The target is a PRELI/MSF1 domain-containing protein from Trichinellida, possibly a single domain of the full protein. Its binding site is a largely hydrophobic surface formed by helices, loops and strands, with charged residues around the edge.

Target sequence: MKVWSSEHTFDHDWETVARAAWRKYPNPLKPEVTGIDIMDRSIGDDKVLRTTRLIRTEWRIPNWATSLIGLKNPSYAQEYSEVDASNRRMVLQSRNLNCRNFVCVEETLNYQPHPKDSSKTLMTQTANVSVYGVPLINYMENMLLSMFSFNAQKGCQAMEWVIRNIKKEYEDLSIKLNSEYAQARRSVDDLVRSLDDFSQSLGSGYEQAARPKR

The starting design is a 94-residue minibinder: DEYSAYSFLMQLAFNALVRQRGVSSKHLAGFNLFPPDPDDPDEIEVTFILRVRDDDGVEEYRLRKRFPRDVPDDELDDYLRRAFEFFVDLLRRR

Structure prediction before any mutation:
Amino acid sequence: MKVWSSEHTFDHDWETVARAAWRKYPNPLKPEVTGIDIMDRSIGDDKVLRTTRLIRTEWRIPNWATSLIGLKNPSYAQEYSEVDASNRRMVLQSRNLNCRNFVCVEETLNYQPHPKDSSKTLMTQTANVSVYGVPLINYMENMLLSMFSFNAQKGCQAMEWVIRNIKKEYEDLSIKLNSEYAQARRSVDDLVRSLDDFSQSLGSGYEQAARPKR
Amino acid sequence: DEYSAYSFLMQLAFNALVRQRGVSSKHLAGFNLFPPDPDDPDEIEVTFILRVRDDDGVEEYRLRKRFPRDVPDDELDDYLRRAFEFFVDLLRRR
Repeated sequence: MKVWSSEHTFDHDWETVARAAWRKYPNPLKPEVTGIDIMDRSIGDDKVLRTTRLIRTEWRIPNWATSLIGLKNPSYAQEYSEVDASNRRMVLQSRNLNCRNFVCVEETLNYQPHPKDSSKTLMTQTANVSVYGVPLINYMENMLLSMFSFNAQKGCQAMEWVIRNIKKEYEDLSIKLNSEYAQARRSVDDLVRSLDDFSQSLGSGYEQAARPKR
Repeated sequence: DEYSAYSFLMQLAFNALVRQRGVSSKHLAGFNLFPPDPDDPDEIEVTFILRVRDDDGVEEYRLRKRFPRDVPDDELDDYLRRAFEFFVDLLRRR
């Protein structure tokens, strides 16, 4: 087992980053993600939105290779998340559900206001990775750590891009509702609804357009 | 992109095949599957690199093949399977 961790500070407030984090996940730059299903969603008495999502992945791995490692295609990851807008906290915890006799990846993402500057957002990310039942376990686990390091850099760049698109969409909507915008108000419920609508819009049509042939 | 999930899963499958075949090499250094050159619009290149550590140092074995970008999936999959078997047999003979 190996542990990887990273921190990043976004020059954006928590609500902006939280919206982007939800939309980034799944990411159009990950064509192997072919579906996301909300398995459970509730708001408790503490006003925390708790969501369990099932993330569907289809790999273009040869069938003879998937048989060697017991990989079911499609494969699934489980994501549990808590969004607490009152305390400006968003936590996502994920794990692969298939192939766990060979590989276990468990990841936690946390988004909170930066302790020293509440106009900024601190993201912390940790991952536990384990490989089993094959030669070169240490090499394979180090390969997973390298993937996390590489993806974290790309992920932060993708997040900044999504943030710019969300702000543009919000500005465009405000212009469209010009006669009504004096009465418009945004809330935690609107944020949550927007995130859920985006997630569902990606689940049905993404797989056909996005498989890289390389 | 040596760090892609595809490459990781193919490396995992190769290591599982080595175990399944009872190959007892104590110095398997790794098996690298590199994606095609993204700057070549008309072809893809698949490269397998096996590094084997023994008493004399590290030996490296390469198998490289270029395909049209529109190569059928079953043709590519069959090549990958044959390449896996080639390297397993190479390891067994050592």

The binder's first helix lies between target residues W59–L71 on one side and G133–M147 on the other, while its second helix meets target P62 and W64. All structures and binding effects described here are predicted, not measured. Each step alters the parent, meaning the best design so far, and changes always refer to binder residues.

## Step 1: position 11

Q11->R, in the first helix, is predicted to be helpful. The glutamine rests against target Y139 and M140. Arginine keeps M140, reaches M143 and hydrogen-bonds to Y139, probably because its long stem can lie along methionines while its tip stays polar. This variant becomes the parent.

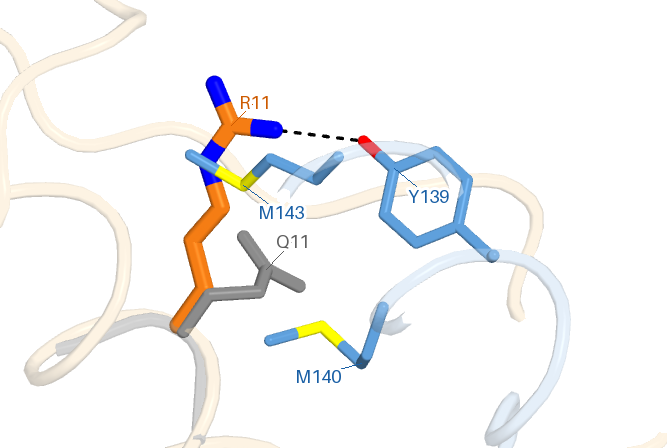
Q11->R beside target Y139, M140 and M143, with the old side chain gray, the new one orange and target residues blue. The close-ups each come from a single predicted structure, whose polar contacts are dashed; the description keeps to bonds found in a majority of the models.

## Step 2: position 8

With F8->L, computed binding goes down sharply. The phenylalanine sits in a pocket of target V103, M140, M143, L144 and M147. Leucine loses V103 and M140, the binder shifts, and its R11 loses touch with target Y139 and M140. The pocket seems to need the reach of the ring, so F8 stays.

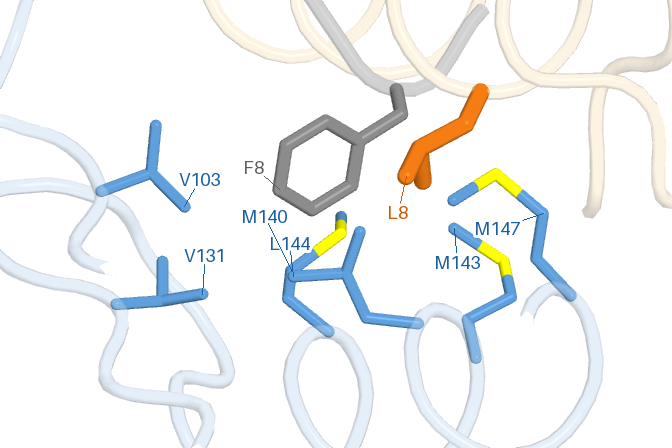
F8->L among target V103, V131, M140, M143, L144 and M147.

## Step 3: position 10

M10->E is predicted to be very harmful and is dropped. The methionine lies against target I61 and P62, whereas the glutamate variant cannot be placed reliably on the target. A likely cause is the cost of pressing a charge against a nonpolar patch.

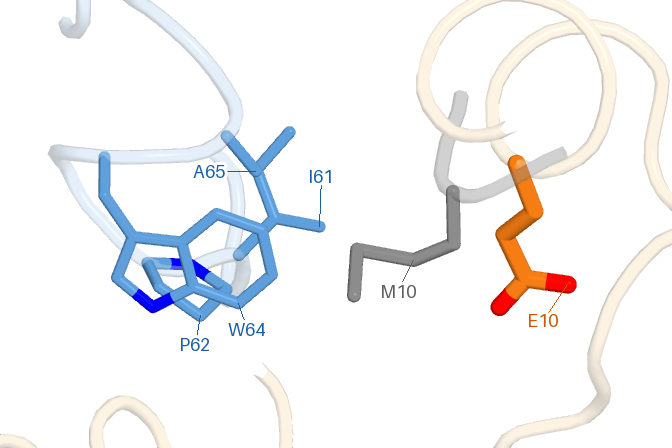
M10->E, overlaid on the parent's pose, near target I61, P62, W64 and A65.

## Step 4: position 12

Computed binding holds about steady with L12->M. Methionine keeps this first-helix position's contacts with target I69, V134 and M140 and adds F102 and V131, but the second helix loses contacts with target P62 and R214. The pocket appears to accept either hydrophobic side chain, and the parent keeps leucine.

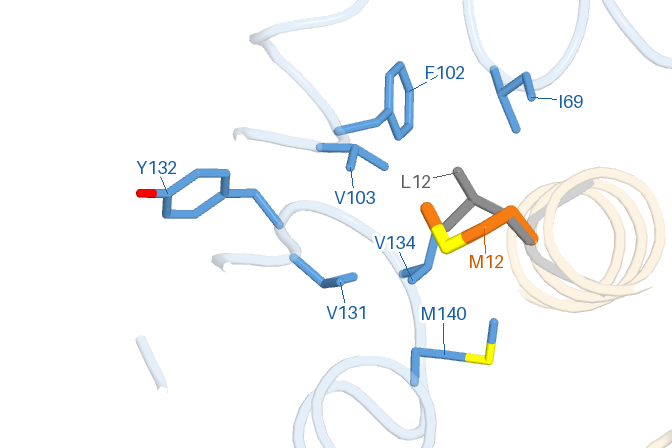
L12->M among target I69, F102, V103, V131, Y132, V134 and M140.

## Step 5: positions 6, 10 and 12

Y6->D/M10->Y/L12->H sends computed binding far down, leaving no dependable model of the complex. In the parent, these first-helix residues cover target R60, I61, P62, I69, V134 and M140. A polar histidine in a greasy pocket, a bulky tyrosine or a short aspartate could each be responsible. None is carried forward.

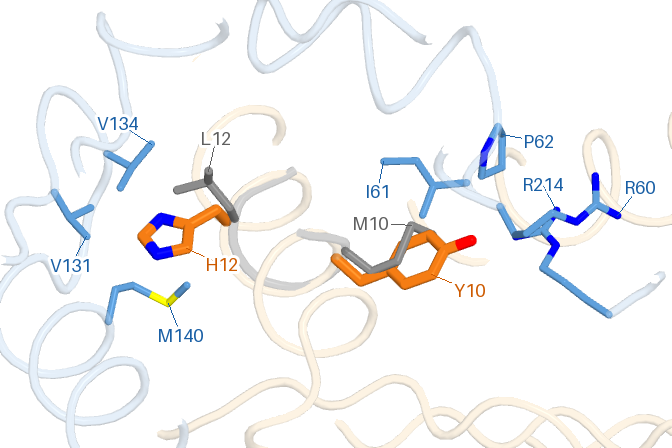
L12->H and M10->Y, overlaid on the parent's pose, with target R60, I61, P62, V131, V134, M140 and R214.

## Step 6: position 69

R69->E is predicted to be harmless but brings no gain. This loop arginine only grazes target R214, and glutamate finds no lasting partner despite its complementary charge. The salt bridge from binder D77 to R214 also disappears. The parent is unchanged.

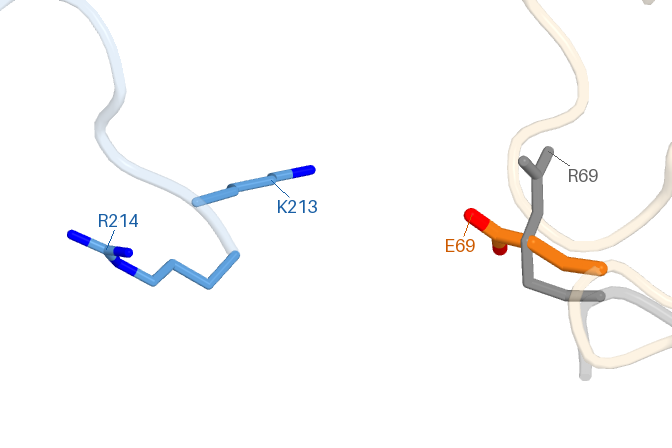
R69->E near target K213 and R214.

## Step 7: position 1

D1->E leaves computed binding about where it was. The aspartate at the binder's N-terminus brushes target F150, while glutamate makes no persistent contact. Lengthening an acid at this fringe seems to matter little, and D1 remains.

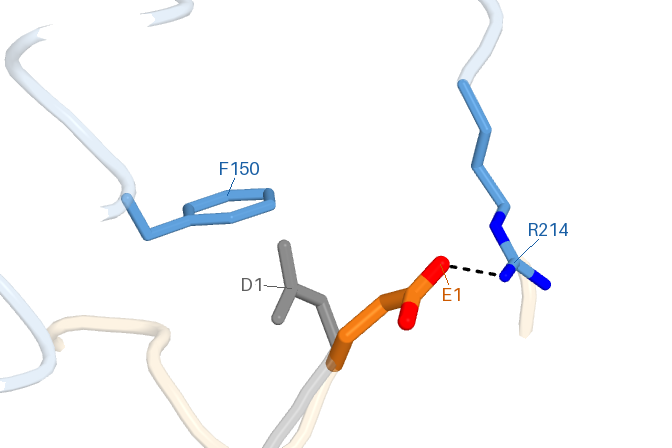
D1->E with target F150 and R214.

## Step 8: position 57

For G57->D, the predicted effect is neutral. The position is in the binder's third strand, away from the interface, and neither residue engages the target. The change is not kept.

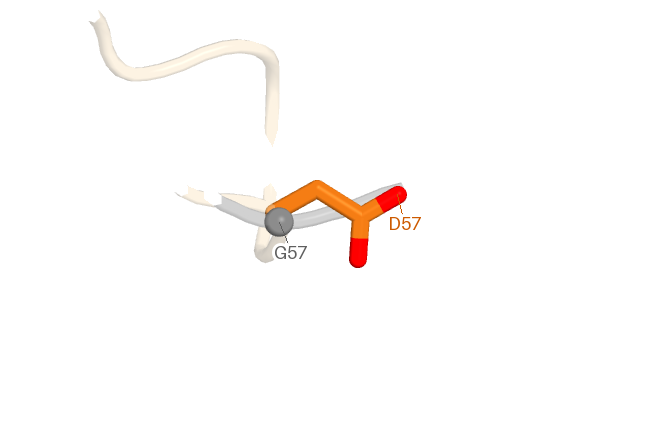
G57->D, with no target residue close enough to draw.

## Step 9: position 1

Computed binding goes down with D1->F. The new ring does not settle against target F150, which aspartate touched lightly, and the bridge from binder D77 to target R214 is lost. That bridge also vanishes in step 6 without penalty, so the contacts do not explain the drop. Aspartate stays.

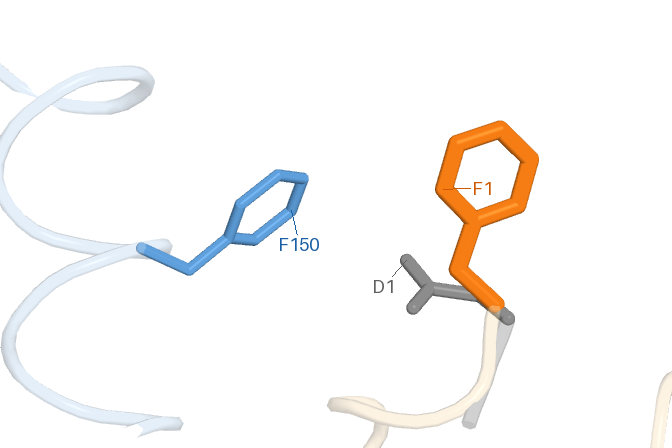
D1->F near target F150.

## Step 10: position 15

Computed binding goes up with N15->L, in the first helix. Asparagine touches target V134 and hydrogen-bonds to the backbone of P135. Leucine gives up that bond but nestles against V134, P135, L136 and M140. Covering this nonpolar patch apparently outweighs losing both the hydrogen bond and binder D77's bridge to target R214. The variant is the new parent.

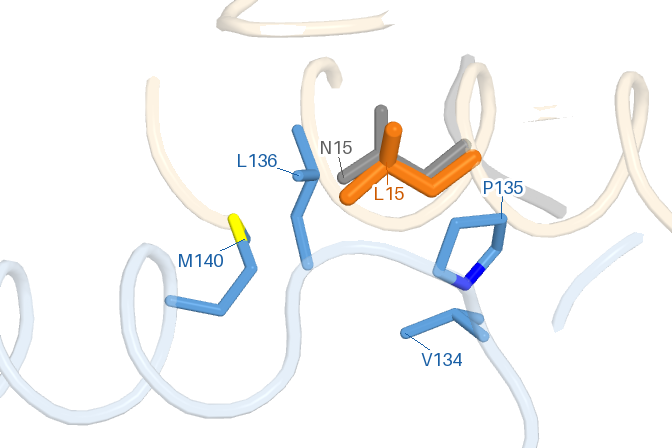
N15->L against target V134, P135, L136 and M140.

## Step 11: position 6

Y6->V is predicted to be harmless. Tyrosine spans target R60 and I61, and the smaller valine reaches only I61. Further along the first helix, the binder picks up contacts with target A65, L68 and V103, which may compensate. The ring looks dispensable, but with no gain the parent stands.

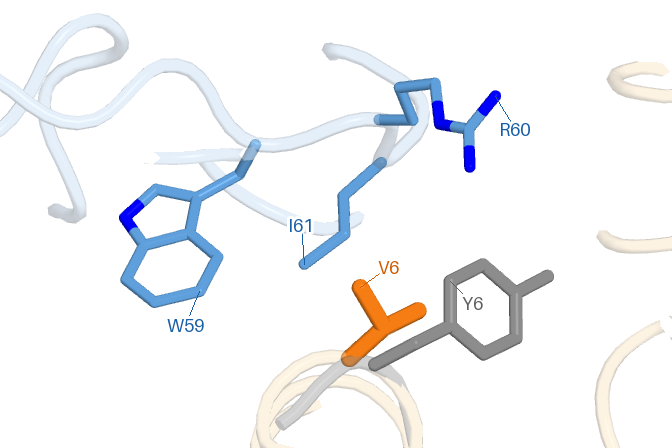
Y6->V beside target W59, R60 and I61.

## Step 12: position 9

L9->F makes little difference to computed binding. Phenylalanine retains the leucine's contacts with target W59, I61 and L71 and adds I69. Elsewhere, binder M10 loses target I61 and binder P38 gains target K213. There seems to be room for a ring but no reward for it, so L9 is retained.

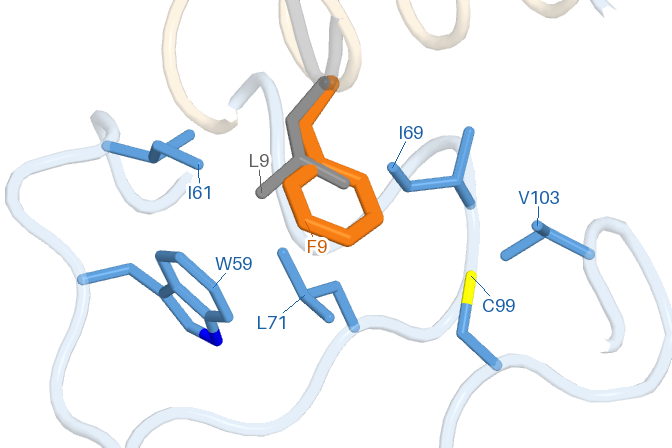
L9->F among target W59, I61, I69, L71, C99 and V103.

## Step 13: positions 6, 29 and 35

Together, Y6->E/A29->R/P35->E are predicted to be helpful. Like tyrosine, E6 touches target R60 and I61, and it adds contact with W59, a hydrogen bond to the R60 backbone and a salt bridge to R211. In the first strand, R29 skims target L136 and Y139 just as alanine did. In a loop, E35 brushes target R214, where proline had no regular contact.

Binder M10 also gains target W64 and A65, and L12 gains F102. E6 has the clearest new interactions, but it is not tested alone, so the credit belongs to the set. All three changes enter the parent.

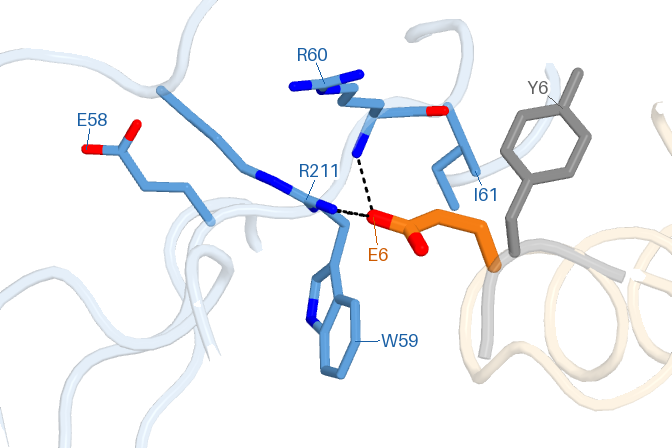
Y6->E with target E58, W59, R60, I61 and R211.

## Step 14: position 3

Computed binding is essentially unchanged by Y3->L. Both residues lie against target S146, M147 and F150 from the binder's N-terminal loop, suggesting that nonpolar bulk is enough here. The parent keeps tyrosine.

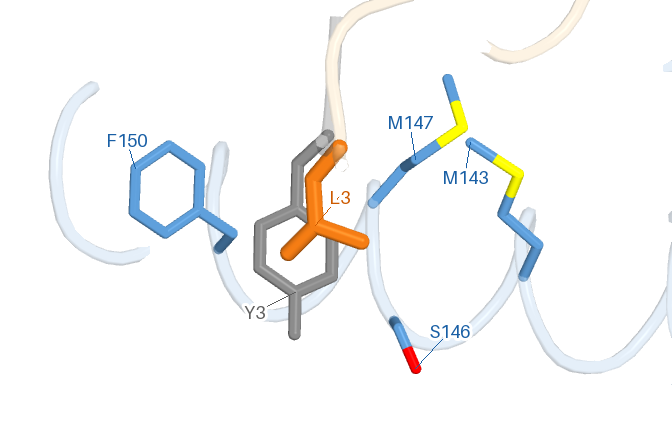
Y3->L beside target M143, S146, M147 and F150.

## Step 15: position 76

L76->T, in the second helix, is predicted to be harmless. The shorter threonine loses leucine's contact with target R214, which binder I44 now touches instead, and binder L12 slips off target F102. The leucine's contact appears replaceable, but the change offers no advantage and is set aside.

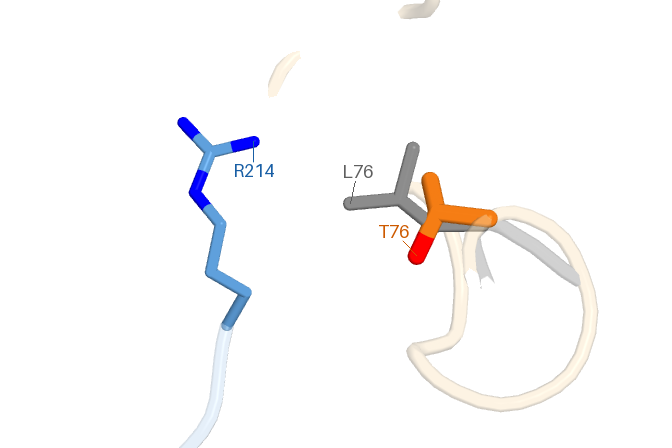
L76->T near target R214.

## Step 16: position 19

With R19->K, computed binding stays roughly level. Lysine preserves the hydrogen bond from the first helix to the backbone of target G133, though it no longer lies against that residue, and binder L12 loses target F102. Either basic side chain seems able to serve as the donor. R19 remains.

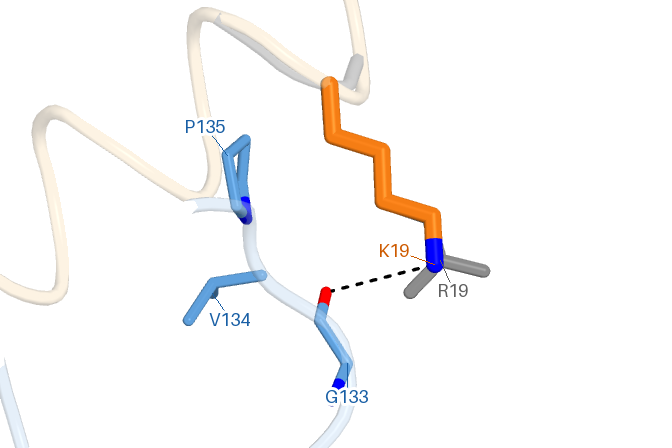
R19->K beside target G133, V134 and P135.

## Step 17: positions 6, 28 and 84

E6->K/L28->Y/F84->R is predicted to be very harmful, and the binder's placement becomes uncertain. Lysine puts a positive charge where glutamate paired with target R211. Tyrosine enlarges a loop residue that touches target L136, and arginine replaces the second-helix ring that rests against target W64. Charge repulsion and lost hydrophobic contact are plausible causes, but the effects cannot be separated. The parent is kept.

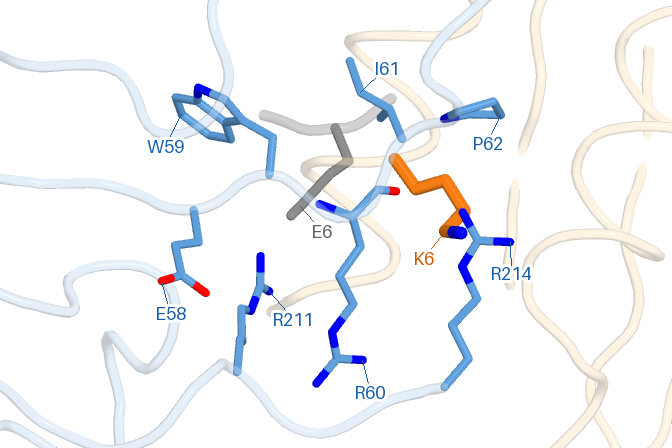
E6->K, overlaid on the parent's pose, with target E58, W59, R60, I61, P62, R211 and R214.

## The resulting design

The best design is the one from step 13, carrying Y6->E/Q11->R/N15->L/A29->R/P35->E. Its computed binding is far above that of the start, and its interface is modelled with confidence.

Final sequence: DEYSAESFLMRLAFLALVRQRGVSSKHLRGFNLFEPDPDDPDEIEVTFILRVRDDDGVEEYRLRKRFPRDVPDDELDDYLRRAFEFFVDLLRRR

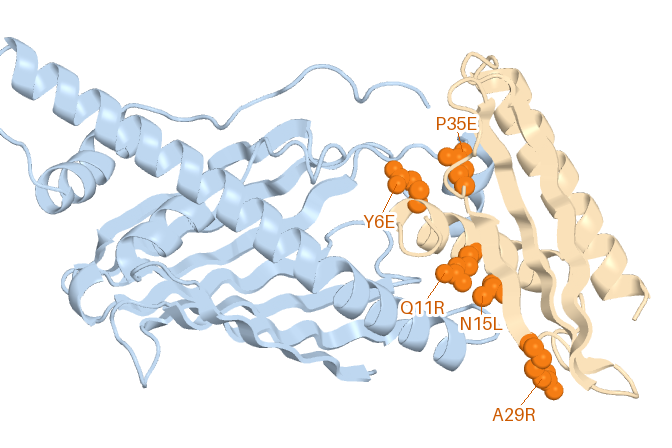
The final complex, with the target pale blue, the binder pale orange and side chains that differ from the start as orange spheres.

## What the target wants

The predictions favor a hydrophobic face on the binder's first helix: phenylalanine at 8 in the pocket by target V103 and M147, methionine at 10 against target I61 and P62, and leucine at 15 over target V134–L136. Position 9 accepts leucine or phenylalanine, 12 leucine or methionine, and 3 tyrosine or leucine. Binder L80, R81 and F84 cover target W64, though none is tested alone.

At the rim, the predictions favor long polar side chains. Arginine suits position 11, beside target M140 and M143, although its hydrogen bond to Y139 is not seen in the final model. Arginine or lysine at 19 reaches the target G133 backbone. Glutamate at 6 pairs with target R211 and is favored in combination with binder R29 and E35.

The changes to avoid are shrinking F8 to leucine, putting an acid at 10 and putting phenylalanine at 1. The combinations in steps 5 and 17 also argue for caution with polar residues in the hydrophobic face and positive charge near target R211. The substitutions tried at 57, 69 and 76 offer no predicted benefit.